The starting design is a 64-residue helical minibinder set against an ArsR family transcriptional regulator from Akkermansia, possibly just one domain of it. All structures and binding effects here are computed, not measured.

Target: MNRSAEIRLAILRDLAHVPDGLLRRDTDIRCRVQLQIVPSPSRAEIEAELKELDALRLITGISNKVTGEMRWRITDAGQAELSNQ

Starting design: SISYDDYSLLELIEARMEYIVKNGGTEDDIEDVFNSVRSVVAGDPEAYAELKRLAKKYKEKANQ

Predicted complex (target, then binder):
């Protein structure tokens, strides 16, 4: 599995554990992904994969318009893609 | 009791600290992990106490 795919899969798996109706902060996602992958992905690597997953509509998020903080959840399409792995 | 999110995070933290020690890491490497995650667990006293216990345990292992 290439590194980009490894990061994307870790993000999807993490978000799949979040209870329905709740969102997870990008800081929390980054922390958990950085703990799982060796060598630890940079912030920029993780941000790039979050943007790609969002563009594919496998995750969706809300930004705080004042601070720019993102919070994310997995979509039904993201759950389906995770099940195919 | 430790919430589901905190439990899975503590598992990831311990696995990383174990990896660090097995690959010749130092106390400073363990402290870096502790600092990177402490704000995420700080709102749950039981999880934070367990994080402190893990950091102490793996710093000791890194010195052996």
């Amino acid at each position: 599995m290439n590194r980009s795919a490894e990061i994307r899969l870790a993000i999807l798996r993490d978000l799949a554990h979040v209870p329905d109706g709740l969102l997870r902060r990008d800081t929390d996602i980054r922390c958990r992904v950085q703990l799982q992958i060796v060598p630890s992905p940079s912030r920029a690597e993780i941000e790039a994969e979050l943007k790609e997953l969002d563009a594919l509509r496998l995750i969706t998020g809300i930004s705080n318009k004042v601070t720019g903080e993102m919070r994310w959840r997995i979509t039904d399409a993201g759950q389906a893609e995770l099940s195919n792995q | 009791s430790i919430s589901y999110d905190d439990y899975s995070l503590l598992e990831l933290i311990e696995a990383r600290m174990e990896y660090i020690v097995k690959n010749g890491g130092t106390e400073d490497d363990i402290e870096d992990v502790f600092n990177s995650v402490r704000s995420v667990v700080a709102g749950d006293p039981e999880a934070y106490a367990e994080l402190k216990r893990l950091a102490k345990k793996y710093k000791e292992k890194a010195n052996q």

The binder's first helix supplies most of the interface, from Asp5 beside target Arg24 to Tyr19 on target Val38. Its second helix rests against target Cys31 and Leu35. Each variant changes the best binder so far, called the baseline, and is compared with it.

Binder Arg16 hydrogen-bonds to target Ser40 and the backbone of Gln34, Leu35 and Ile37, while binder Val33 grazes that leucine. Does R16L+V33Y strengthen predicted binding?

Result: No, predicted binding gets far weaker, and the model finds no reliable placement. Losing the arginine's hydrogen bonds is a plausible cause, though the bulky tyrosine may contribute.

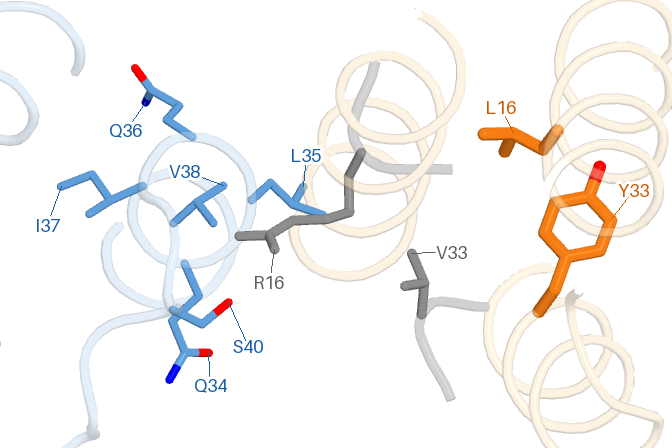
R16L+V33Y overlaid on the earlier pose near target Gln34, Leu35 and Ser40, with old side chains gray, new ones orange and target residues blue. Dashes in these pictures mark polar contacts in a single prediction; the discussion ignores those that don't recur across predictions.

Leu9, in the binder's first helix, lies against target Arg32. Does L9V disrupt the modelled association?

Result: Yes, severely, and the modelled pose becomes uncertain. Valine is shorter and less suited to a helix, and either property could matter.

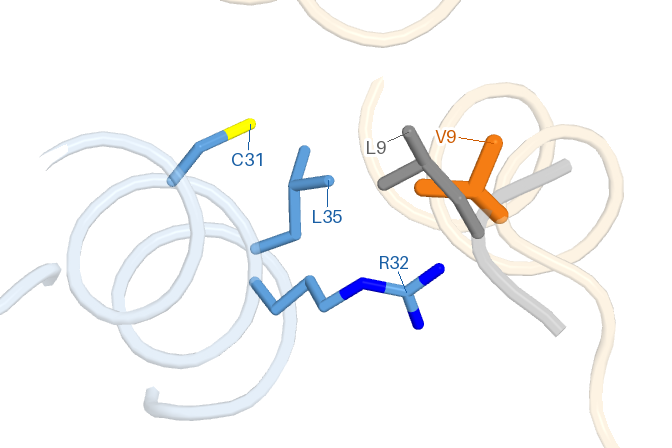
L9V beside target Cys31, Arg32 and Leu35.

Ser36, in the binder's second helix, only brushes target Cys31. In the model, does S36M tighten or loosen the complex?

Result: It tightens the modelled complex greatly and joins the baseline. Methionine settles against target Gln34, probably because its long, flexible side chain spans a gap that serine cannot.

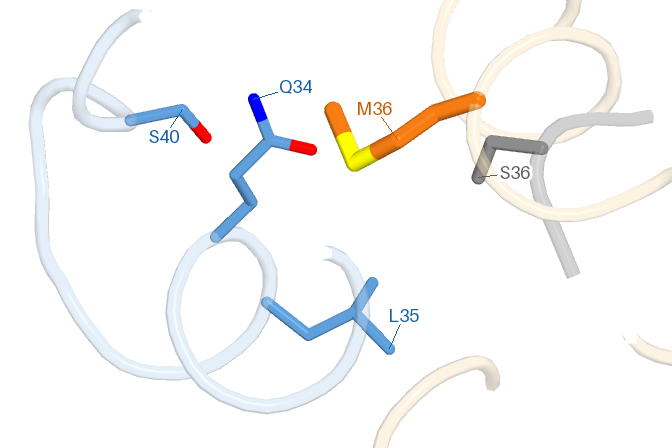
S36M with target Gln34, Leu35 and Ser40.

Binder Val40 touches target Thr27 and Cys31, while Ala55, in the binder's third helix, has no lasting target contact. How does V40H+A55V compare with the baseline in predicted affinity?

Result: It outperforms the baseline in the model, and both changes are kept. His40 retains valine's partners and also touches and hydrogen-bonds to target Asp28. That likely explains the gain, although A55V is not tested separately.

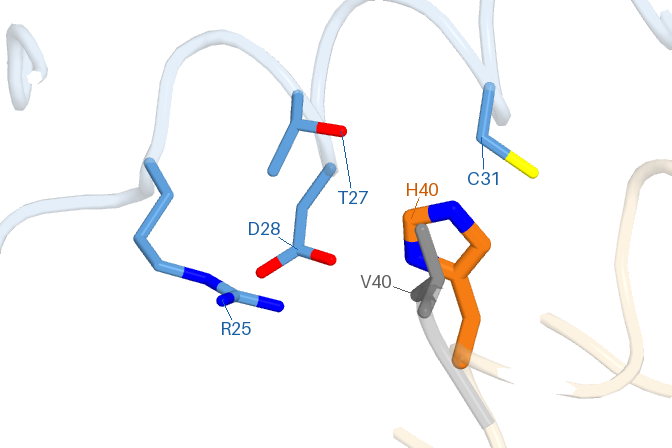
V40H among target Thr27, Asp28 and Cys31.

Binder Met36 now lies on target Gln34 and Leu35, and binder His40 on target Thr27, Asp28 and Cys31. Should M36S+H40M be considered a predicted gain-of-binding variant?

Result: No, it loses much predicted binding. Ser36 hardly reaches target Cys31, and Met40 touches only target Asp28, without a hydrogen bond. Undoing the helpful S36M probably accounts for at least part of the loss.

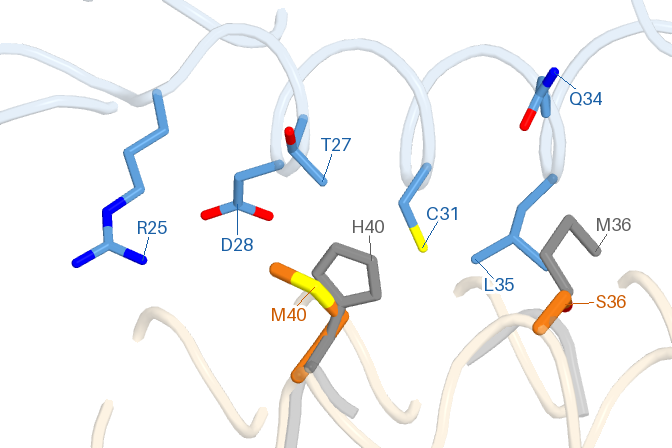
M36S+H40M near target Asp28, Cys31, Gln34 and Leu35.

Binder Arg16 bonds to target Ser40 and to the backbone where a target helix ends. Does R16K, which keeps the charge, strengthen computed binding?

Result: No, computed binding is far weaker. Lysine still meets target Leu35 and Ser40, but the backbone bonds vanish, and binder Leu9 leaves target Arg32. Arginine's branched tip can donate hydrogen bonds in a spread that charge alone apparently cannot replace.

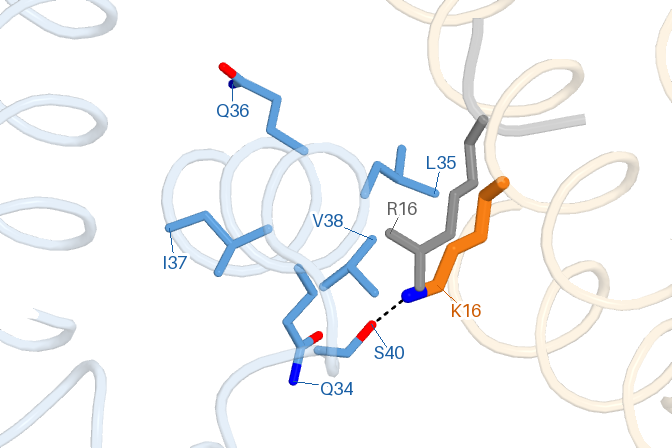
R16K facing target Gln34, Leu35, Ile37 and Ser40.

Binder Leu12 nestles among target Arg32, Leu35 and Gln36. Does L12F disrupt the predicted association?

Result: Yes, predicted association suffers greatly, and no dependable pose emerges. The rigid ring may be too large for this space.

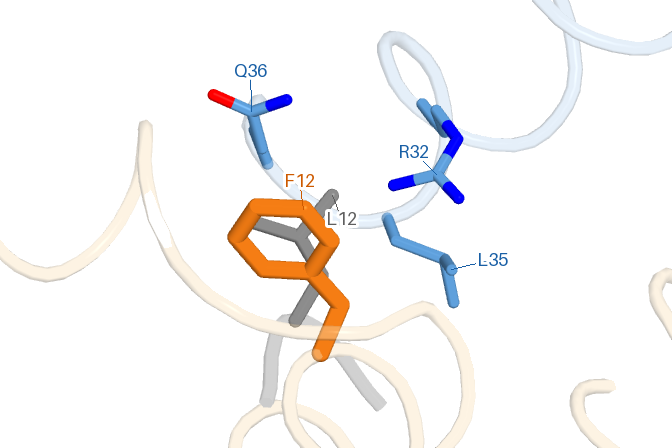
L12F amid target Arg32, Leu35 and Gln36.

Binder Ser8 hydrogen-bonds to target Arg32, and binder Met36 covers target Gln34 and Leu35. Does S8E+M36S tighten or loosen the modelled complex?

Result: Neither; the modelled complex is about as tight, and the baseline stays. Glu8 forms a salt bridge with target Arg32 and both touches and hydrogen-bonds to target His17, while Ser36 gives up the methionine's packing. A gain at one position may offset a loss at the other.

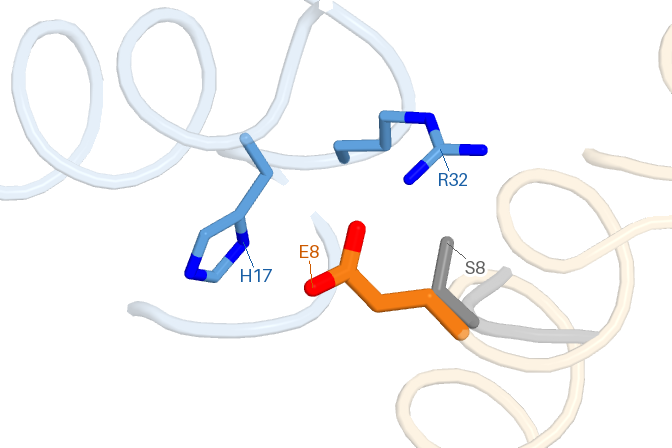
S8E with target His17 and Arg32.

Binder Asp5 forms salt bridges with target Arg24 and Arg32, and binder Leu9 leans on the latter. How does D5E+L9Y compare with the baseline in expected affinity?

Result: Its expected affinity falls far short. Tyr9 spreads over target Cys31, Arg32 and Leu35, but Glu5 holds no stable contact despite keeping the charge. The lost salt bridges may outweigh the wider packing, though either change could be responsible.

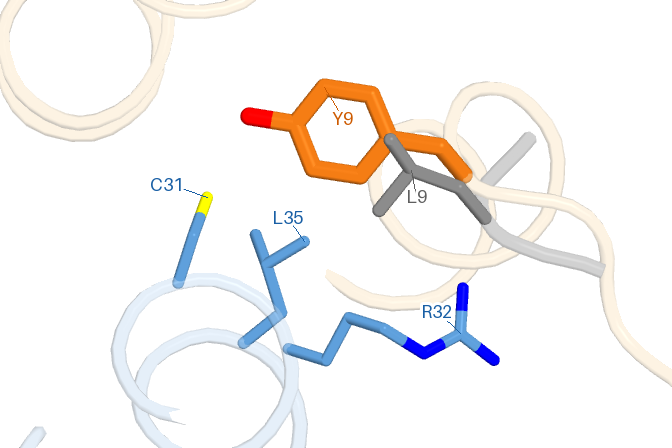
L9Y against target Cys31, Arg32 and Leu35.

Binder Ile13 rests on target Leu35, two helical turns from where binder Asp5 pairs with the target's arginines. Should D5H+I13Q count as a gain-of-binding variant in the model?

Result: No, modelled binding drops sharply, leaving no trustworthy pose. Removing a negative charge and making a hydrophobic contact polar could each be costly.

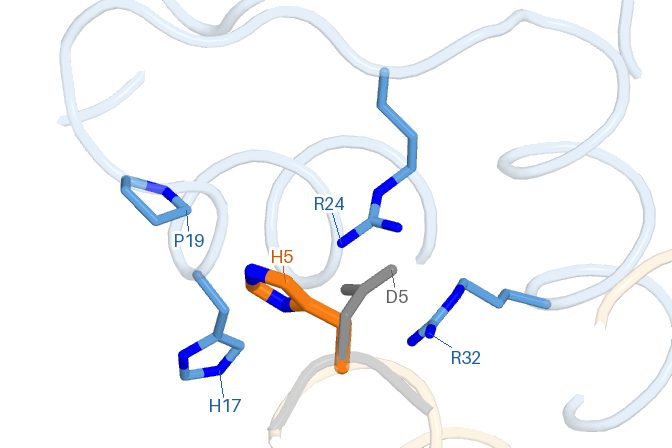
D5H overlaid on the earlier pose near target His17, Arg24 and Arg32.

Binder Ser8 bonds to target Arg32, while binder Glu11 has no regular target partner. Does S8R+E11S strengthen predicted binding?

Result: Yes, predicted binding strengthens, and both changes enter the baseline. Arg8 forms a salt bridge with target Asp14 and lies against target His17, which gains a hydrogen bond from binder Tyr4. These additions seem to outweigh the nearby positive charges of target Arg24 and Arg32, and the loss of binder Asp5's backbone bond to Arg32. Ser11 stays off the interface, but its share is unknown.

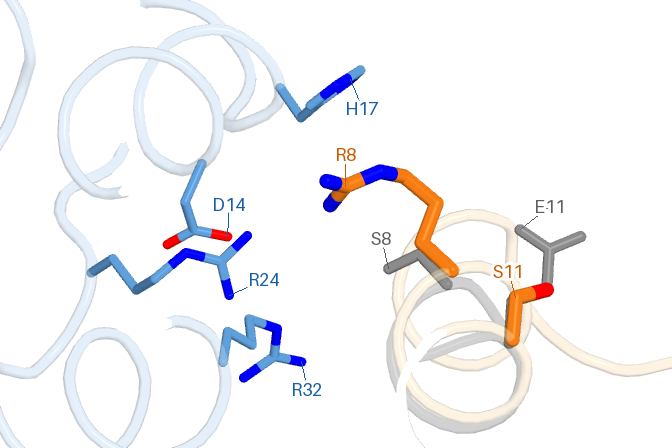
S8R+E11S with target Asp14, His17, Arg24 and Arg32.

Binder Ile13 contacts target Leu35, and binder His40 hydrogen-bonds to target Asp28. Does I13A+H40D disrupt the computed association?

Result: Yes, computed association is badly disrupted. Ala13 scarcely reaches target Leu35, and binder Val37 loses target Cys31. Asp40 gains a salt bridge with target Arg32 but sits near the target's negative Asp28. Repulsion and thinner packing are both plausible causes.

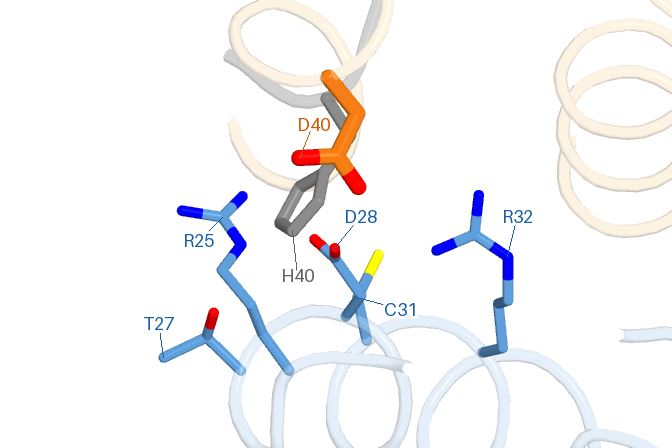
H40D near target Asp28, Cys31 and Arg32.

Binder Asn35 makes no consistent target contact, whereas binder Ile13 meets target Leu35. In the model, does I13V+N35Q tighten or loosen the complex?

Result: Neither; modelled binding is about level, so the baseline stands. Val13 still reaches target Leu35 and binder Gln35 finds no partner, although binder Val37 slips off target Cys31. Valine seems large enough to preserve the useful packing.

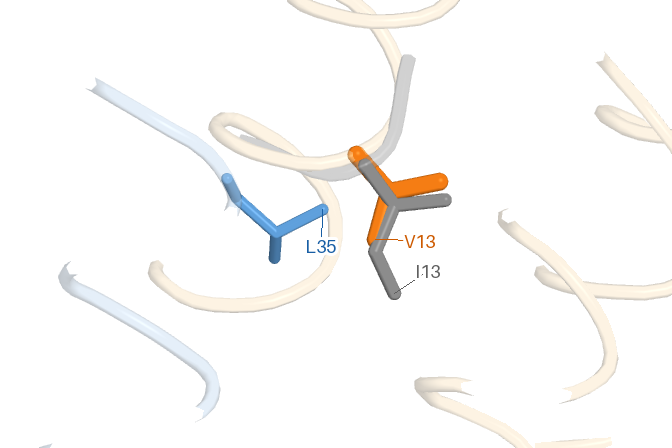
I13V beside target Leu35.

Besides its hydrogen bonds, binder Arg16 presses against target Leu35. How does R16G compare with the baseline in predicted affinity?

Result: Predicted affinity falls far below the baseline's, with no convincing pose. Glycine removes the whole side chain and may also destabilize the helix. As with leucine and lysine, the arginine's bonds to the target backbone are probably missed.

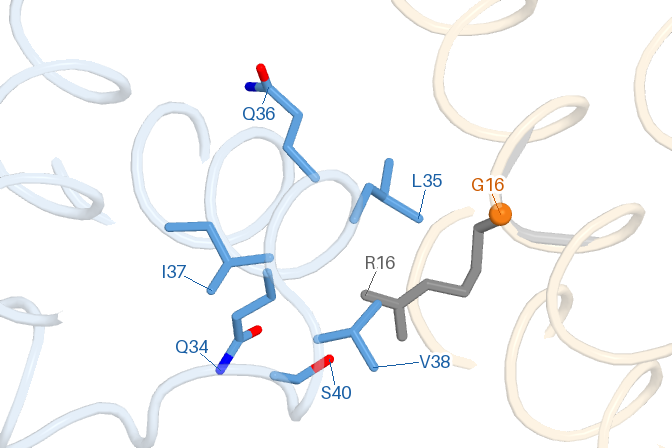
R16G overlaid on the earlier pose by target Gln34, Leu35, Ile37 and Ser40.

Binder Asp5 pairs with target Arg24 and Arg32, and binder Tyr19 lies on target Val38. Should D5P+Y19F be considered a predicted gain-of-binding variant?

Result: No, it loses predicted binding. Phe19 keeps the contact with target Val38, but Pro5 forms no salt bridges, and binder Tyr4 loses its bond to target His17. The contacts point toward the proline, though this pair cannot establish that.

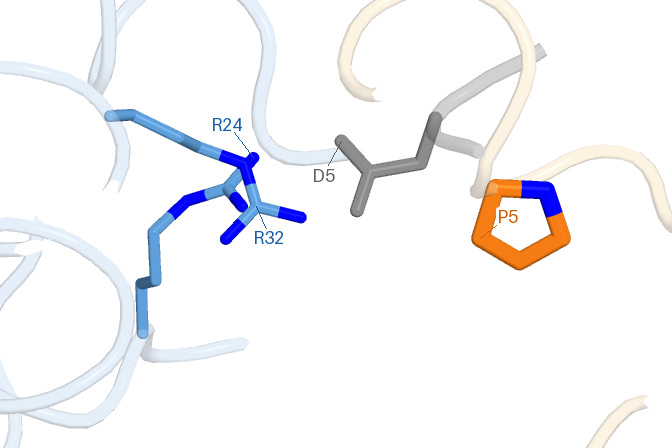
D5P with target Arg24 and Arg32.

Binder Ile13 sits against target Leu35, while Glu31, in the binder's second helix, has no persistent target contact. Does I13V+E31Q strengthen modelled binding?

Result: No, modelled binding stays about the same, and neither change is kept. Val13 holds target Leu35, and Gln31 remains unengaged. Binder Met36 regains target Gln34 as binder Val37 loses target Cys31, shifts that may be minor or may cancel.

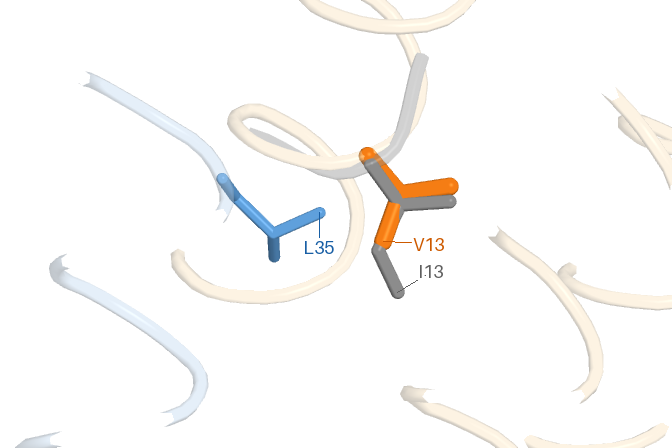
I13V next to target Leu35.

Binder Leu9 touches target Arg32, and binder Met36 currently touches target Leu35. Does L9I+M36V disrupt the predicted association?

Result: Yes, predicted association weakens greatly. Ile9 still meets target Arg32, but Val36 makes no lasting contact, and binder Val37 loses target Cys31. Shorter reach at position 36 is a likely cause, and isoleucine, which branches near the backbone like valine, may also suit position 9 poorly.

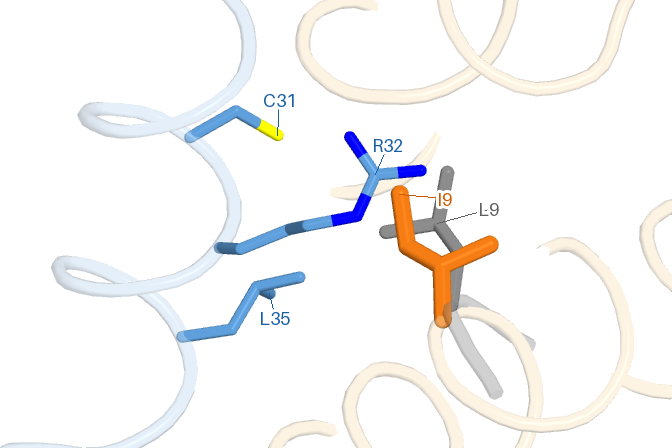
L9I near target Cys31, Arg32 and Leu35.

Binder Asp5 bridges target Arg24 and Arg32 from near the start of the first helix. Does D5P alone tighten or loosen the modelled complex?

Result: It loosens the modelled complex. The salt bridges go, as does binder Tyr4's bond to target His17, and moving binder Arg8 away from target Arg24 apparently does not compensate. Proline is thus enough to cause a predicted loss without Y19F.

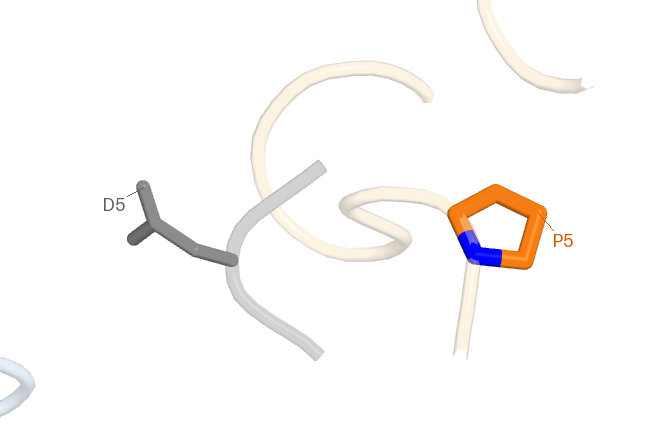
D5P with the old binder overlaid on the new pose and no target residue near enough to draw.

Binder Arg8 engages target Asp14 and His17 while sitting close to target Arg24 and Arg32; binder Val41 has no stable target contact. Should R8E+V41F count as a computed gain-of-binding variant?

Result: No, it loses computed binding heavily. Glu8 pairs with target Arg32 and binder Met36 picks up target Gln34, but the Asp14 bridge disappears, along with binder Asp5's salt bridges and Tyr4's hydrogen bond. Since glutamate is tolerated in S8E+M36S, the likely causes are giving up arginine's contacts, crowding within the binder by Phe41, or both.

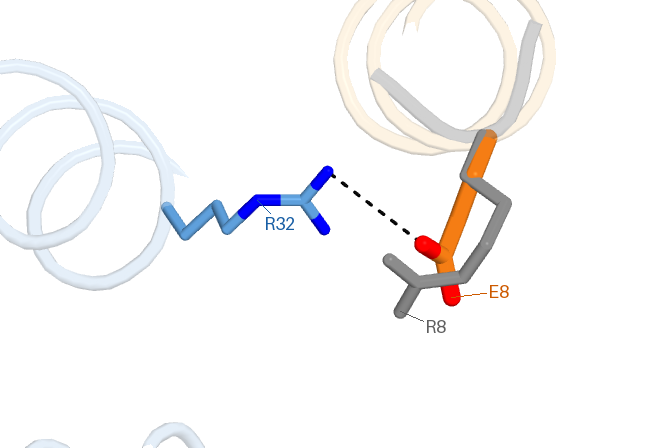
R8E near target Arg32, with the old binder overlaid on the new pose.

The best design overall carries S8R+E11S+S36M+V40H+A55V. It is predicted to bind far better than the start, with a confidently modelled interface.

Final design: SISYDDYRLLSLIEARMEYIVKNGGTEDDIEDVFNMVRSHVAGDPEAYAELKRLVKKYKEKANQ

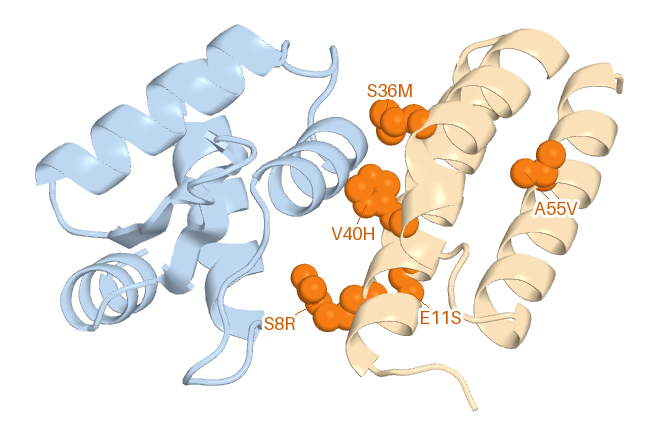
The whole final complex, with the target pale blue, the binder pale orange and side chains that differ from the start as orange spheres.

Against this target, the predictions favor a hydrophobic center flanked by polar contacts. In the center, binder Leu9, Leu12, Ile13 and Val37 cover the target helix from Cys31 to Gln36, helped by a long methionine at binder position 36. On one flank, binder Arg16 bonds to the target backbone and Ser40, with an aromatic ring at binder position 19 on target Val38. On the other, binder Asp5 pairs with target Arg24 and Arg32, binder Arg8 reaches target Asp14, and binder Tyr4 bonds to target His17. Binder His40 adds packing and a hydrogen bond at target Asp28.

The predictions disfavor replacing binder Arg16 or Asp5, shortening Leu9 or Met36, and enlarging Leu12 to phenylalanine. Evidence from paired changes is less certain, but it suggests that binder position 13 accepts valine more readily than alanine or glutamine, and that a negative charge at binder position 40, beside target Asp28, is best avoided.